Interviewer: The target is a dinitrogenase iron-molybdenum cofactor biosynthesis domain-containing protein from Ignavibacteria.

Target sequence: MRRIAITVFHERVAPRLDSADNLILVTVDNGKIKSRELVLLREKDPLRKVDVIFKIKPDLLICGWLTKMCEYKLRHSNIKLIPWVQGNVENILSLCLENTVIEGSYYADKTLSELYSVK

Starting binder: QTAKEKALELLKKYIKELEELKKKVKSDKQKEKIEELIDYANAFIDDVPDFSKLAPPPFFDFDNESGEDAFLKFMKNWIENWFKDMIQIIRKQ

This is the structural model for those sequences.
Amino acid sequence: MRRIAITVFHERVAPRLDSADNLILVTVDNGKIKSRELVLLREKDPLRKVDVIFKIKPDLLICGWLTKMCEYKLRHSNIKLIPWVQGNVENILSLCLENTVIEGSYYADKTLSELYSVK
Amino acid sequence: QTAKEKALELLKKYIKELEELKKKVKSDKQKEKIEELIDYANAFIDDVPDFSKLAPPPFFDFDNESGEDAFLKFMKNWIENWFKDMIQIIRKQ
Repeated sequence: MRRIAITVFHERVAPRLDSADNLILVTVDNGKIKSRELVLLREKDPLRKVDVIFKIKPDLLICGWLTKMCEYKLRHSNIKLIPWVQGNVENILSLCLENTVIEGSYYADKTLSELYSVK
Repeated sequence: QTAKEKALELLKKYIKELEELKKKVKSDKQKEKIEELIDYANAFIDDVPDFSKLAPPPFFDFDNESGEDAFLKFMKNWIENWFKDMIQIIRKQ
């Protein structure tokens, strides 16, 4: 069972970790999504937002940009970090299940057919 | 111009585009989404980070003079892509 956290703004990955007000926690079992939970990040201080993420204890955190201090804390934890990601959350989740999400990637908002079309 | 000044110019540009889009949409639900996005963009303007304190993607090579310029271009495109996509989503609804 794998826990994936994504900082979000509506249906998209939030542009900044330090200003993100919402996080979605997704539980995956045997490559299938078992649950989605919306978590409010009410703390204004970016380092305090990271402390909340530590309490959530996800296996993977996907976010937009972040400060060097936040990155340092996360990289020195058991949480895998993939920052600098843009795109629709559901499309990103599908790519996460395939282990194809890469740091620094812009995933344009395409339909699933467009993402998987080869022709 | 600094990366901060360029980011502020982009954010102000997108606020103007969002204000114009708000006038054209008829749905109260779409207007509310546009207002939330304008509020988010204004919050960016009030708290634009010092880009030197950001953790850049690992594929930038800061050992040469072009690496910092490449990161600044990446930042500009990253902000632009995010707001363009949000605006496009609103227009398709």

Designer: All structures and outcomes here are predictions from modelled interfaces, not measurements.

Interviewer: The first round makes K53→R/D85→E in the binder. What happens?

Designer: It ranks higher and becomes the baseline. Loop position 53 keeps its backbone hydrogen bond to target K68. In helix 3, E85 loses aspartate's bonds to target R12 and Y106, but is no longer near the negative target D109. Less repulsion may help, though neither replacement is tested alone.

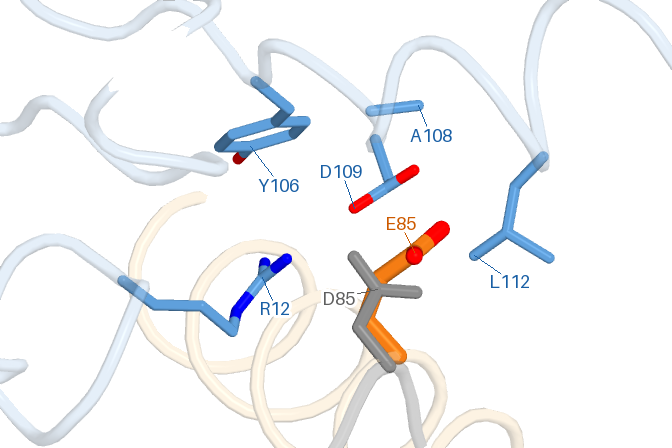
D85→E near target R12, Y106 and D109, with the old side chain gray, the new one orange and target residues blue. In every panel, a dashed line is a polar contact in that particular model; the text goes by what most predictions agree on, which may be fewer bonds.

Interviewer: What about W82→Y, in helix 3?

Designer: That ranks far lower. Tryptophan lies against target F9, P15 and Q86 and hydrogen-bonds to the backbone of V13. The smaller tyrosine engages target R12 instead and the binder shifts, suggesting that the larger ring anchors this arrangement.

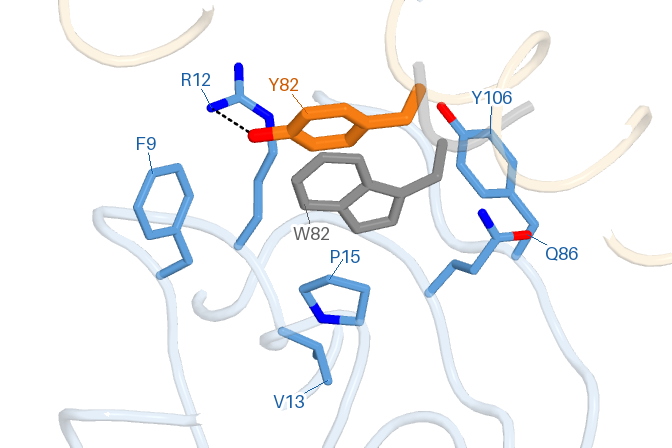
W82→Y with target F9, R12, V13, P15 and Q86.

Interviewer: And F71→V, in the same helix?

Designer: It also ranks far lower. Phenylalanine rests against target W84, which valine hardly reaches, so lost aromatic packing is the likely cost.

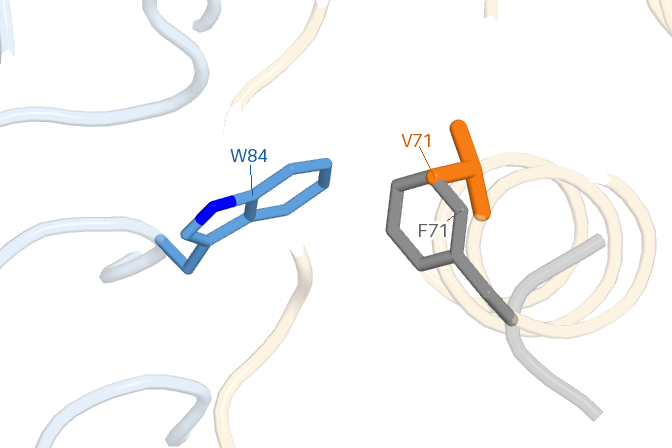
F71→V beside target W84.

Interviewer: How does S52→T/L54→A fare in the loop?

Designer: It ranks about level, so the baseline stays. Position 52 still bonds to target K68 through the backbone, and alanine still touches target W65.

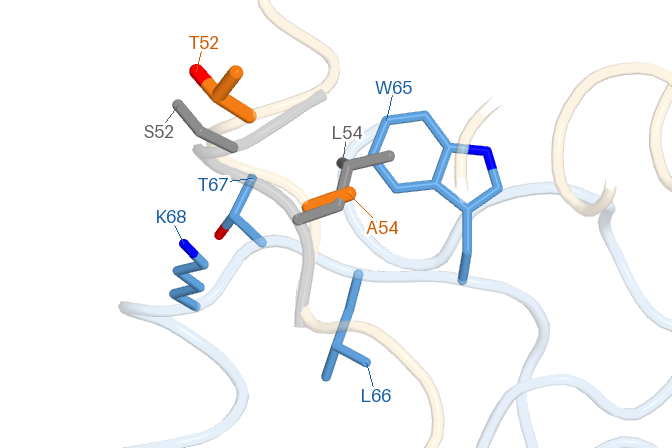
S52→T/L54→A with target W65, L66, T67 and K68.

Interviewer: What comes of Y40→D/F44→M/W82→Y?

Designer: The combination ranks far higher and is carried forward. In helix 2, D40 keeps contact with target F9 but leaves P15, while M44 gives up phenylalanine's packing against target P15, R16 and W65. Binder Y82 meets target F9, H10 and R12. Those contacts don't explain the gain, but since W82→Y alone ranks far lower, its effect seems to depend on its neighbours.

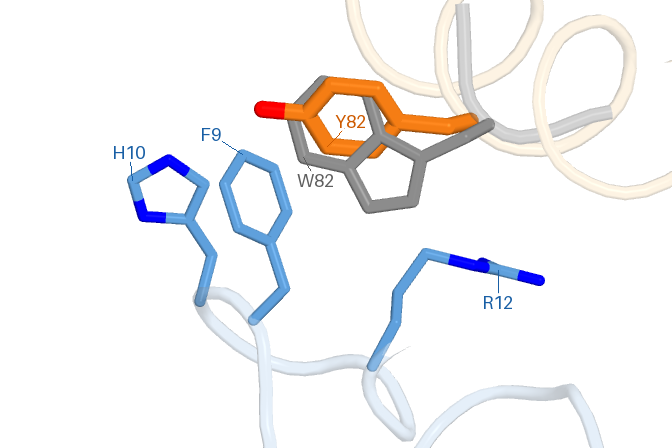
W82→Y with target F9, H10 and R12, the old binder overlaid on the new pose.

Interviewer: Next is L54→A/P56→I/A70→V.

Designer: This ranks lower, and the binder shifts. A54 retains target W65, but V70 in helix 3 only grazes it, where alanine sat against it. I56, like proline, makes little contact. Losing proline's rigidity or adding bulk at 70 could be responsible.

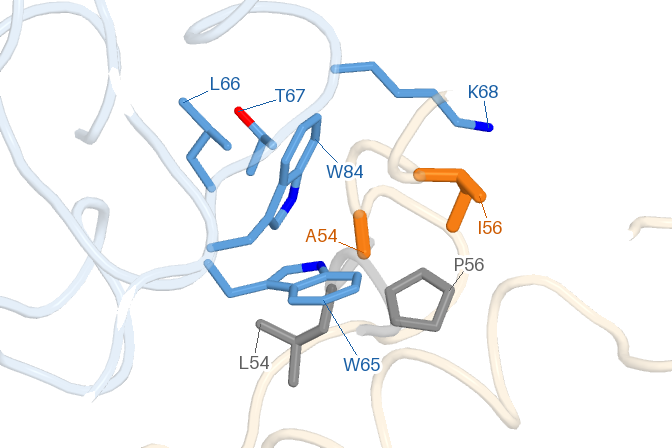
L54→A/P56→I near target W65, K68 and W84.

Interviewer: What does W78→F do in helix 3?

Designer: It ranks higher, giving a new baseline. Tryptophan had been reaching target F9, R12 and V13. Phenylalanine keeps target P15 and Q86 and now meets W65 and W84, so the smaller ring may suit this largely nonpolar patch better. Binder D40 also gains a hydrogen bond to target S19.

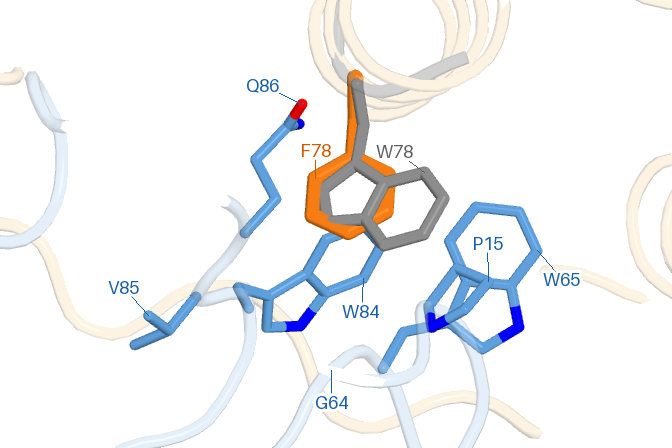
W78→F among target P15, W65, W84 and Q86, the old binder overlaid on the new pose.

Interviewer: And K33→H/L54→Q/E85→Q?

Designer: The design moves and ranks far lower. Binder positions 33 and 85 lose their salt bridges to target E11 and K119, although Q85 hydrogen-bonds to target R12. The polar Q54 leaves target W65 and T67. The individual costs can't be separated.

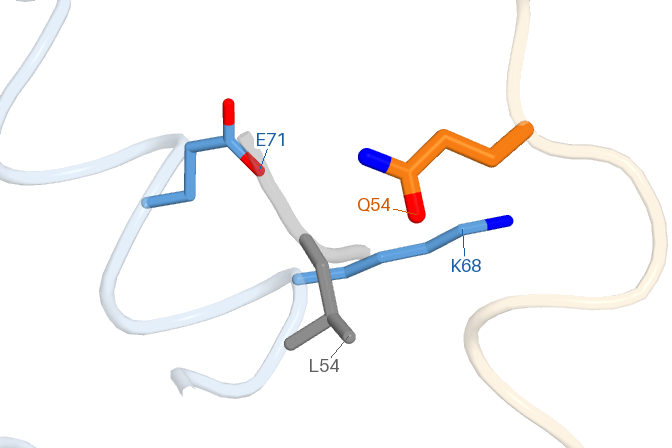
L54→Q near target K68 and E71, the old binder overlaid on the new pose.

Interviewer: How about L37→H/P56→M/P58→M?

Designer: It ranks far lower, with no reliable placement on the target. In the baseline, L37 in helix 2 touches target F9, and P58 touches target P83. Removing both prolines may loosen the loop, but that is only inference.

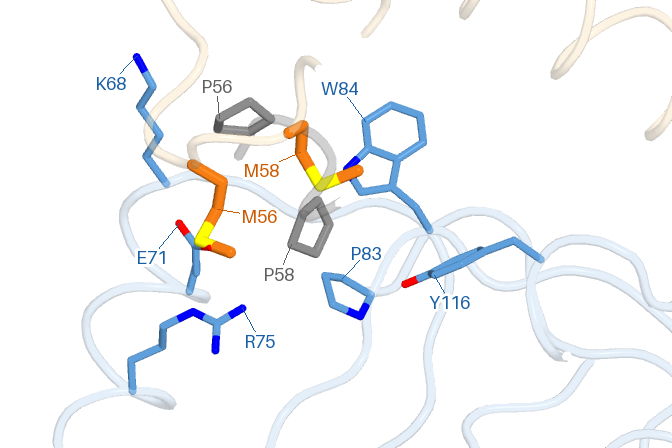
P56→M/P58→M near target K68, P83 and W84, the variant overlaid on the earlier pose.

Interviewer: What happens with I89→A, near the end of helix 3?

Designer: The ranking is far lower. Isoleucine only brushes target E11 and R12, and alanine has no lasting contact. So small a loss hardly explains the result; isoleucine may support the binder's own fold.

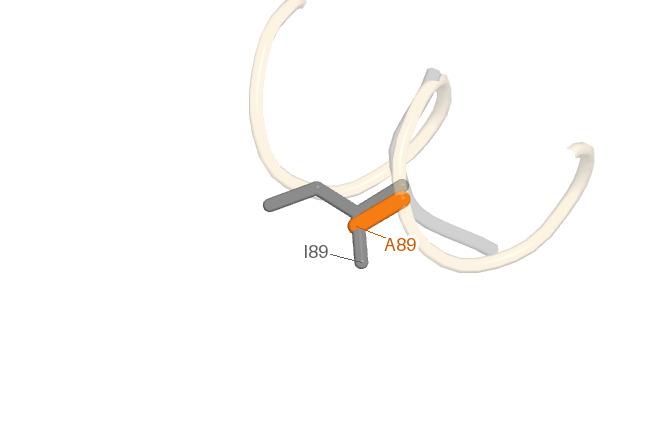
I89→A, the old binder overlaid on the new pose.

Interviewer: And K33→R/F59→Q?

Designer: That pair ranks lower, with a shifted pose. R33 keeps target H10 and the salt bridge to E11, but loses F9. Loop position 59 has no consistent target contact either way, so any effect there is probably indirect.

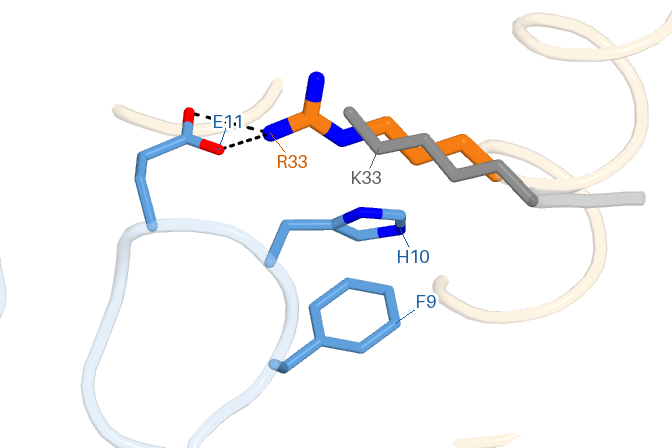
K33→R with target F9, H10 and E11.

Interviewer: Where does F60→S/E85→P land?

Designer: It ranks far lower, and the binder is displaced. P85 loses target R12 and the salt bridge to K119, and proline may distort helix 3. Neither residue at loop position 60 holds the target.

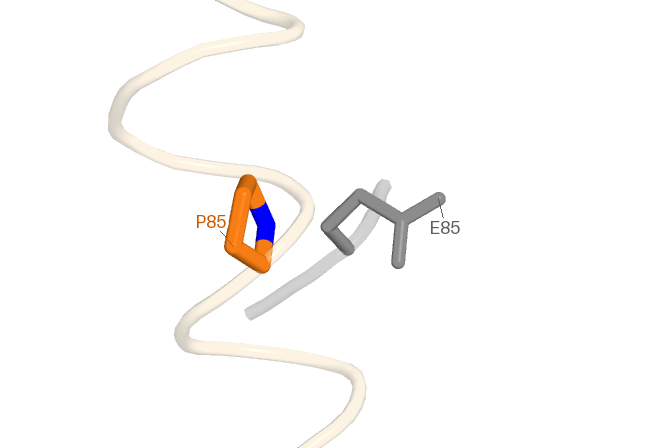
E85→P, the old binder overlaid on the new pose.

Interviewer: What of R53→Y/F60→L/Y82→F?

Designer: The ranking is essentially unchanged, and the baseline stays. Y53 preserves the backbone bond to target K68, while L60 stays off the interface. F82 keeps target P15 and adds F9, though the bond to Q86 goes. Tyrosine's hydroxyl seems dispensable in this combination.

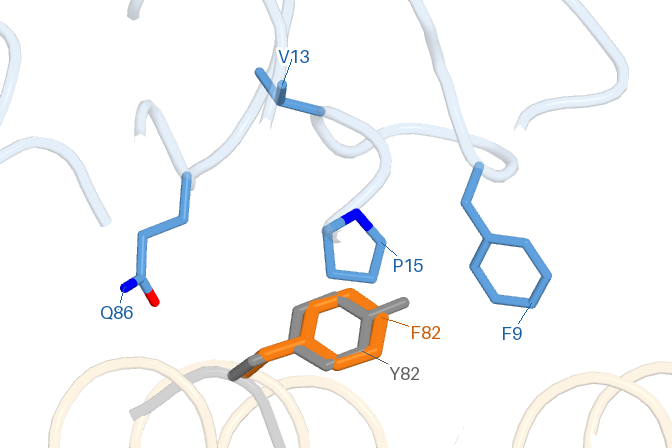
Y82→F with target F9, V13, P15 and Q86.

Interviewer: And I89→Y?

Designer: It ranks far lower, despite tyrosine packing against target E11, which isoleucine only skims. The contacts offer no explanation. Together with the alanine result, this suggests that isoleucine's size and shape matter.

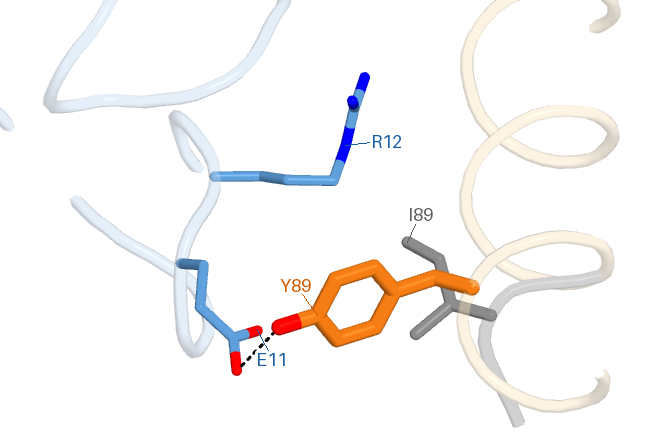
I89→Y beside target E11 and R12.

Interviewer: What does reversing a charge with K33→D do?

Designer: It ranks about the same and isn't kept. Aspartate gives up target F9 and the E11 salt bridge, but hydrogen-bonds to target H10. That bridge appears replaceable.

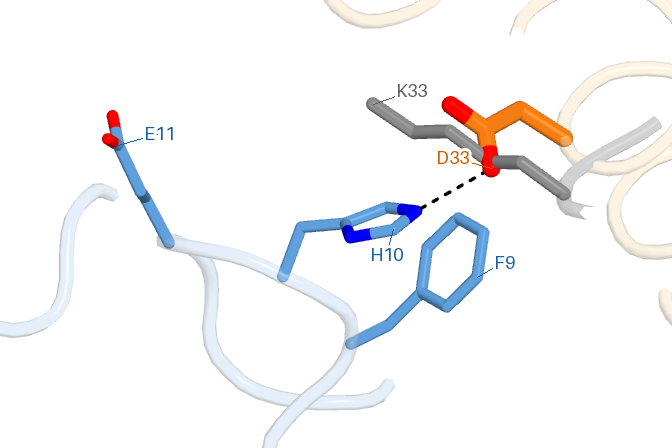
K33→D with target F9, H10 and E11.

Interviewer: How does D40→N/L54→K/A55→F fare?

Designer: This one ranks far lower and sits differently. Neutral N40 keeps target S19 but loses the salt bridge to R16. K54 and F55 both come away from the target, removing alanine's backbone bonds to target L66 and W84. The ring may be too bulky there, though the other replacements could contribute.

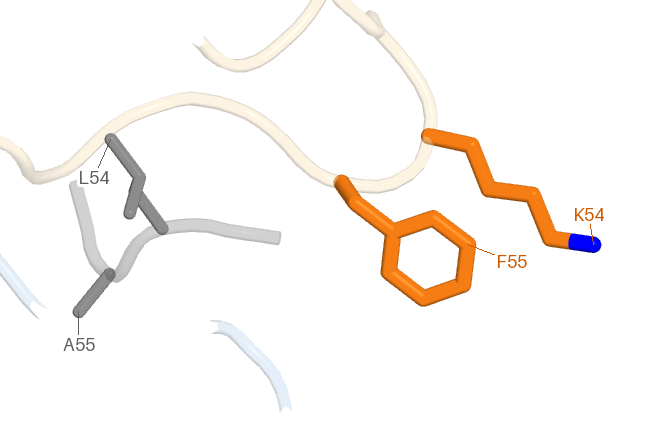
L54→K/A55→F, the old binder overlaid on the new pose.

Interviewer: And N81→L, in helix 3?

Designer: It ranks far lower. Asparagine lightly touches target Q86, whereas leucine packs against target Y106. The binder shifts and its E36 and L37 lose target F9, so the new nonpolar contact may favor a poorer placement.

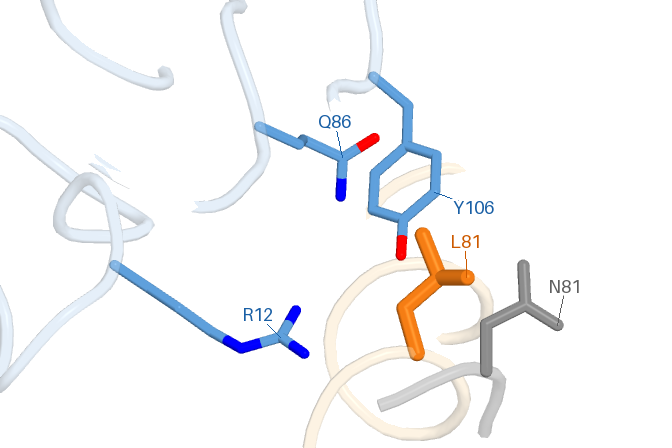
N81→L near target R12, Q86 and Y106, the old binder overlaid on the new pose.

Interviewer: Which design is best overall?

Designer: The one carrying Y40→D/F44→M/K53→R/W78→F/W82→Y/D85→E. It ranks far higher than the start, with a confidently predicted interface.

Final binder: QTAKEKALELLKKYIKELEELKKKVKSDKQKEKIEELIDDANAMIDDVPDFSRLAPPPFFDFDNESGEDAFLKFMKNFIENYFKEMIQIIRKQ

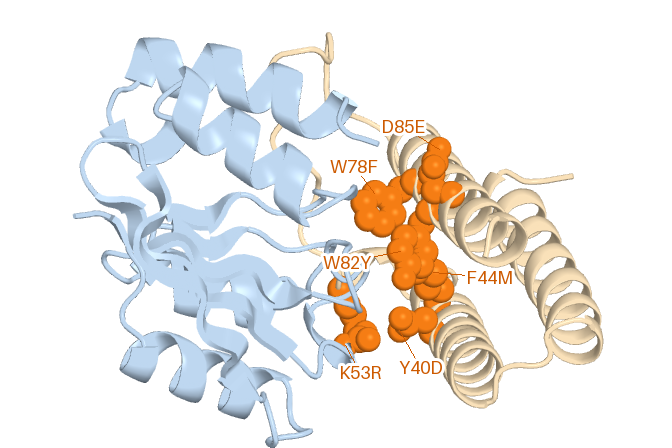
The final complex, with the target pale blue, the binder pale orange and changed side chains as orange spheres.

Interviewer: What does this target want from a binder?

Designer: The predictions favor nonpolar coverage of target P15, W65 and W84, supplied by binder M44, F71, F74, M75, F78 and I79. Position 71 prefers phenylalanine to valine, and 78 prefers it to tryptophan. Position 82 accommodates an aromatic ring whose best size depends on its neighbours. Binder L37 and M86 cover target F9.

Around that core, the best design places acidic D40 and D47 against target R16, and E85 near target R12 and K119. Its loop bonds to target L66, K68 and W84 through the backbone, so positions 52 and 53 appear tolerant, while 55 is probably best left small.

The predictions favor keeping N81, I89 and the loop prolines. They argue against proline at 85 and polar residues at 54, although the evidence on those positions and on the loop prolines comes only from combined replacements.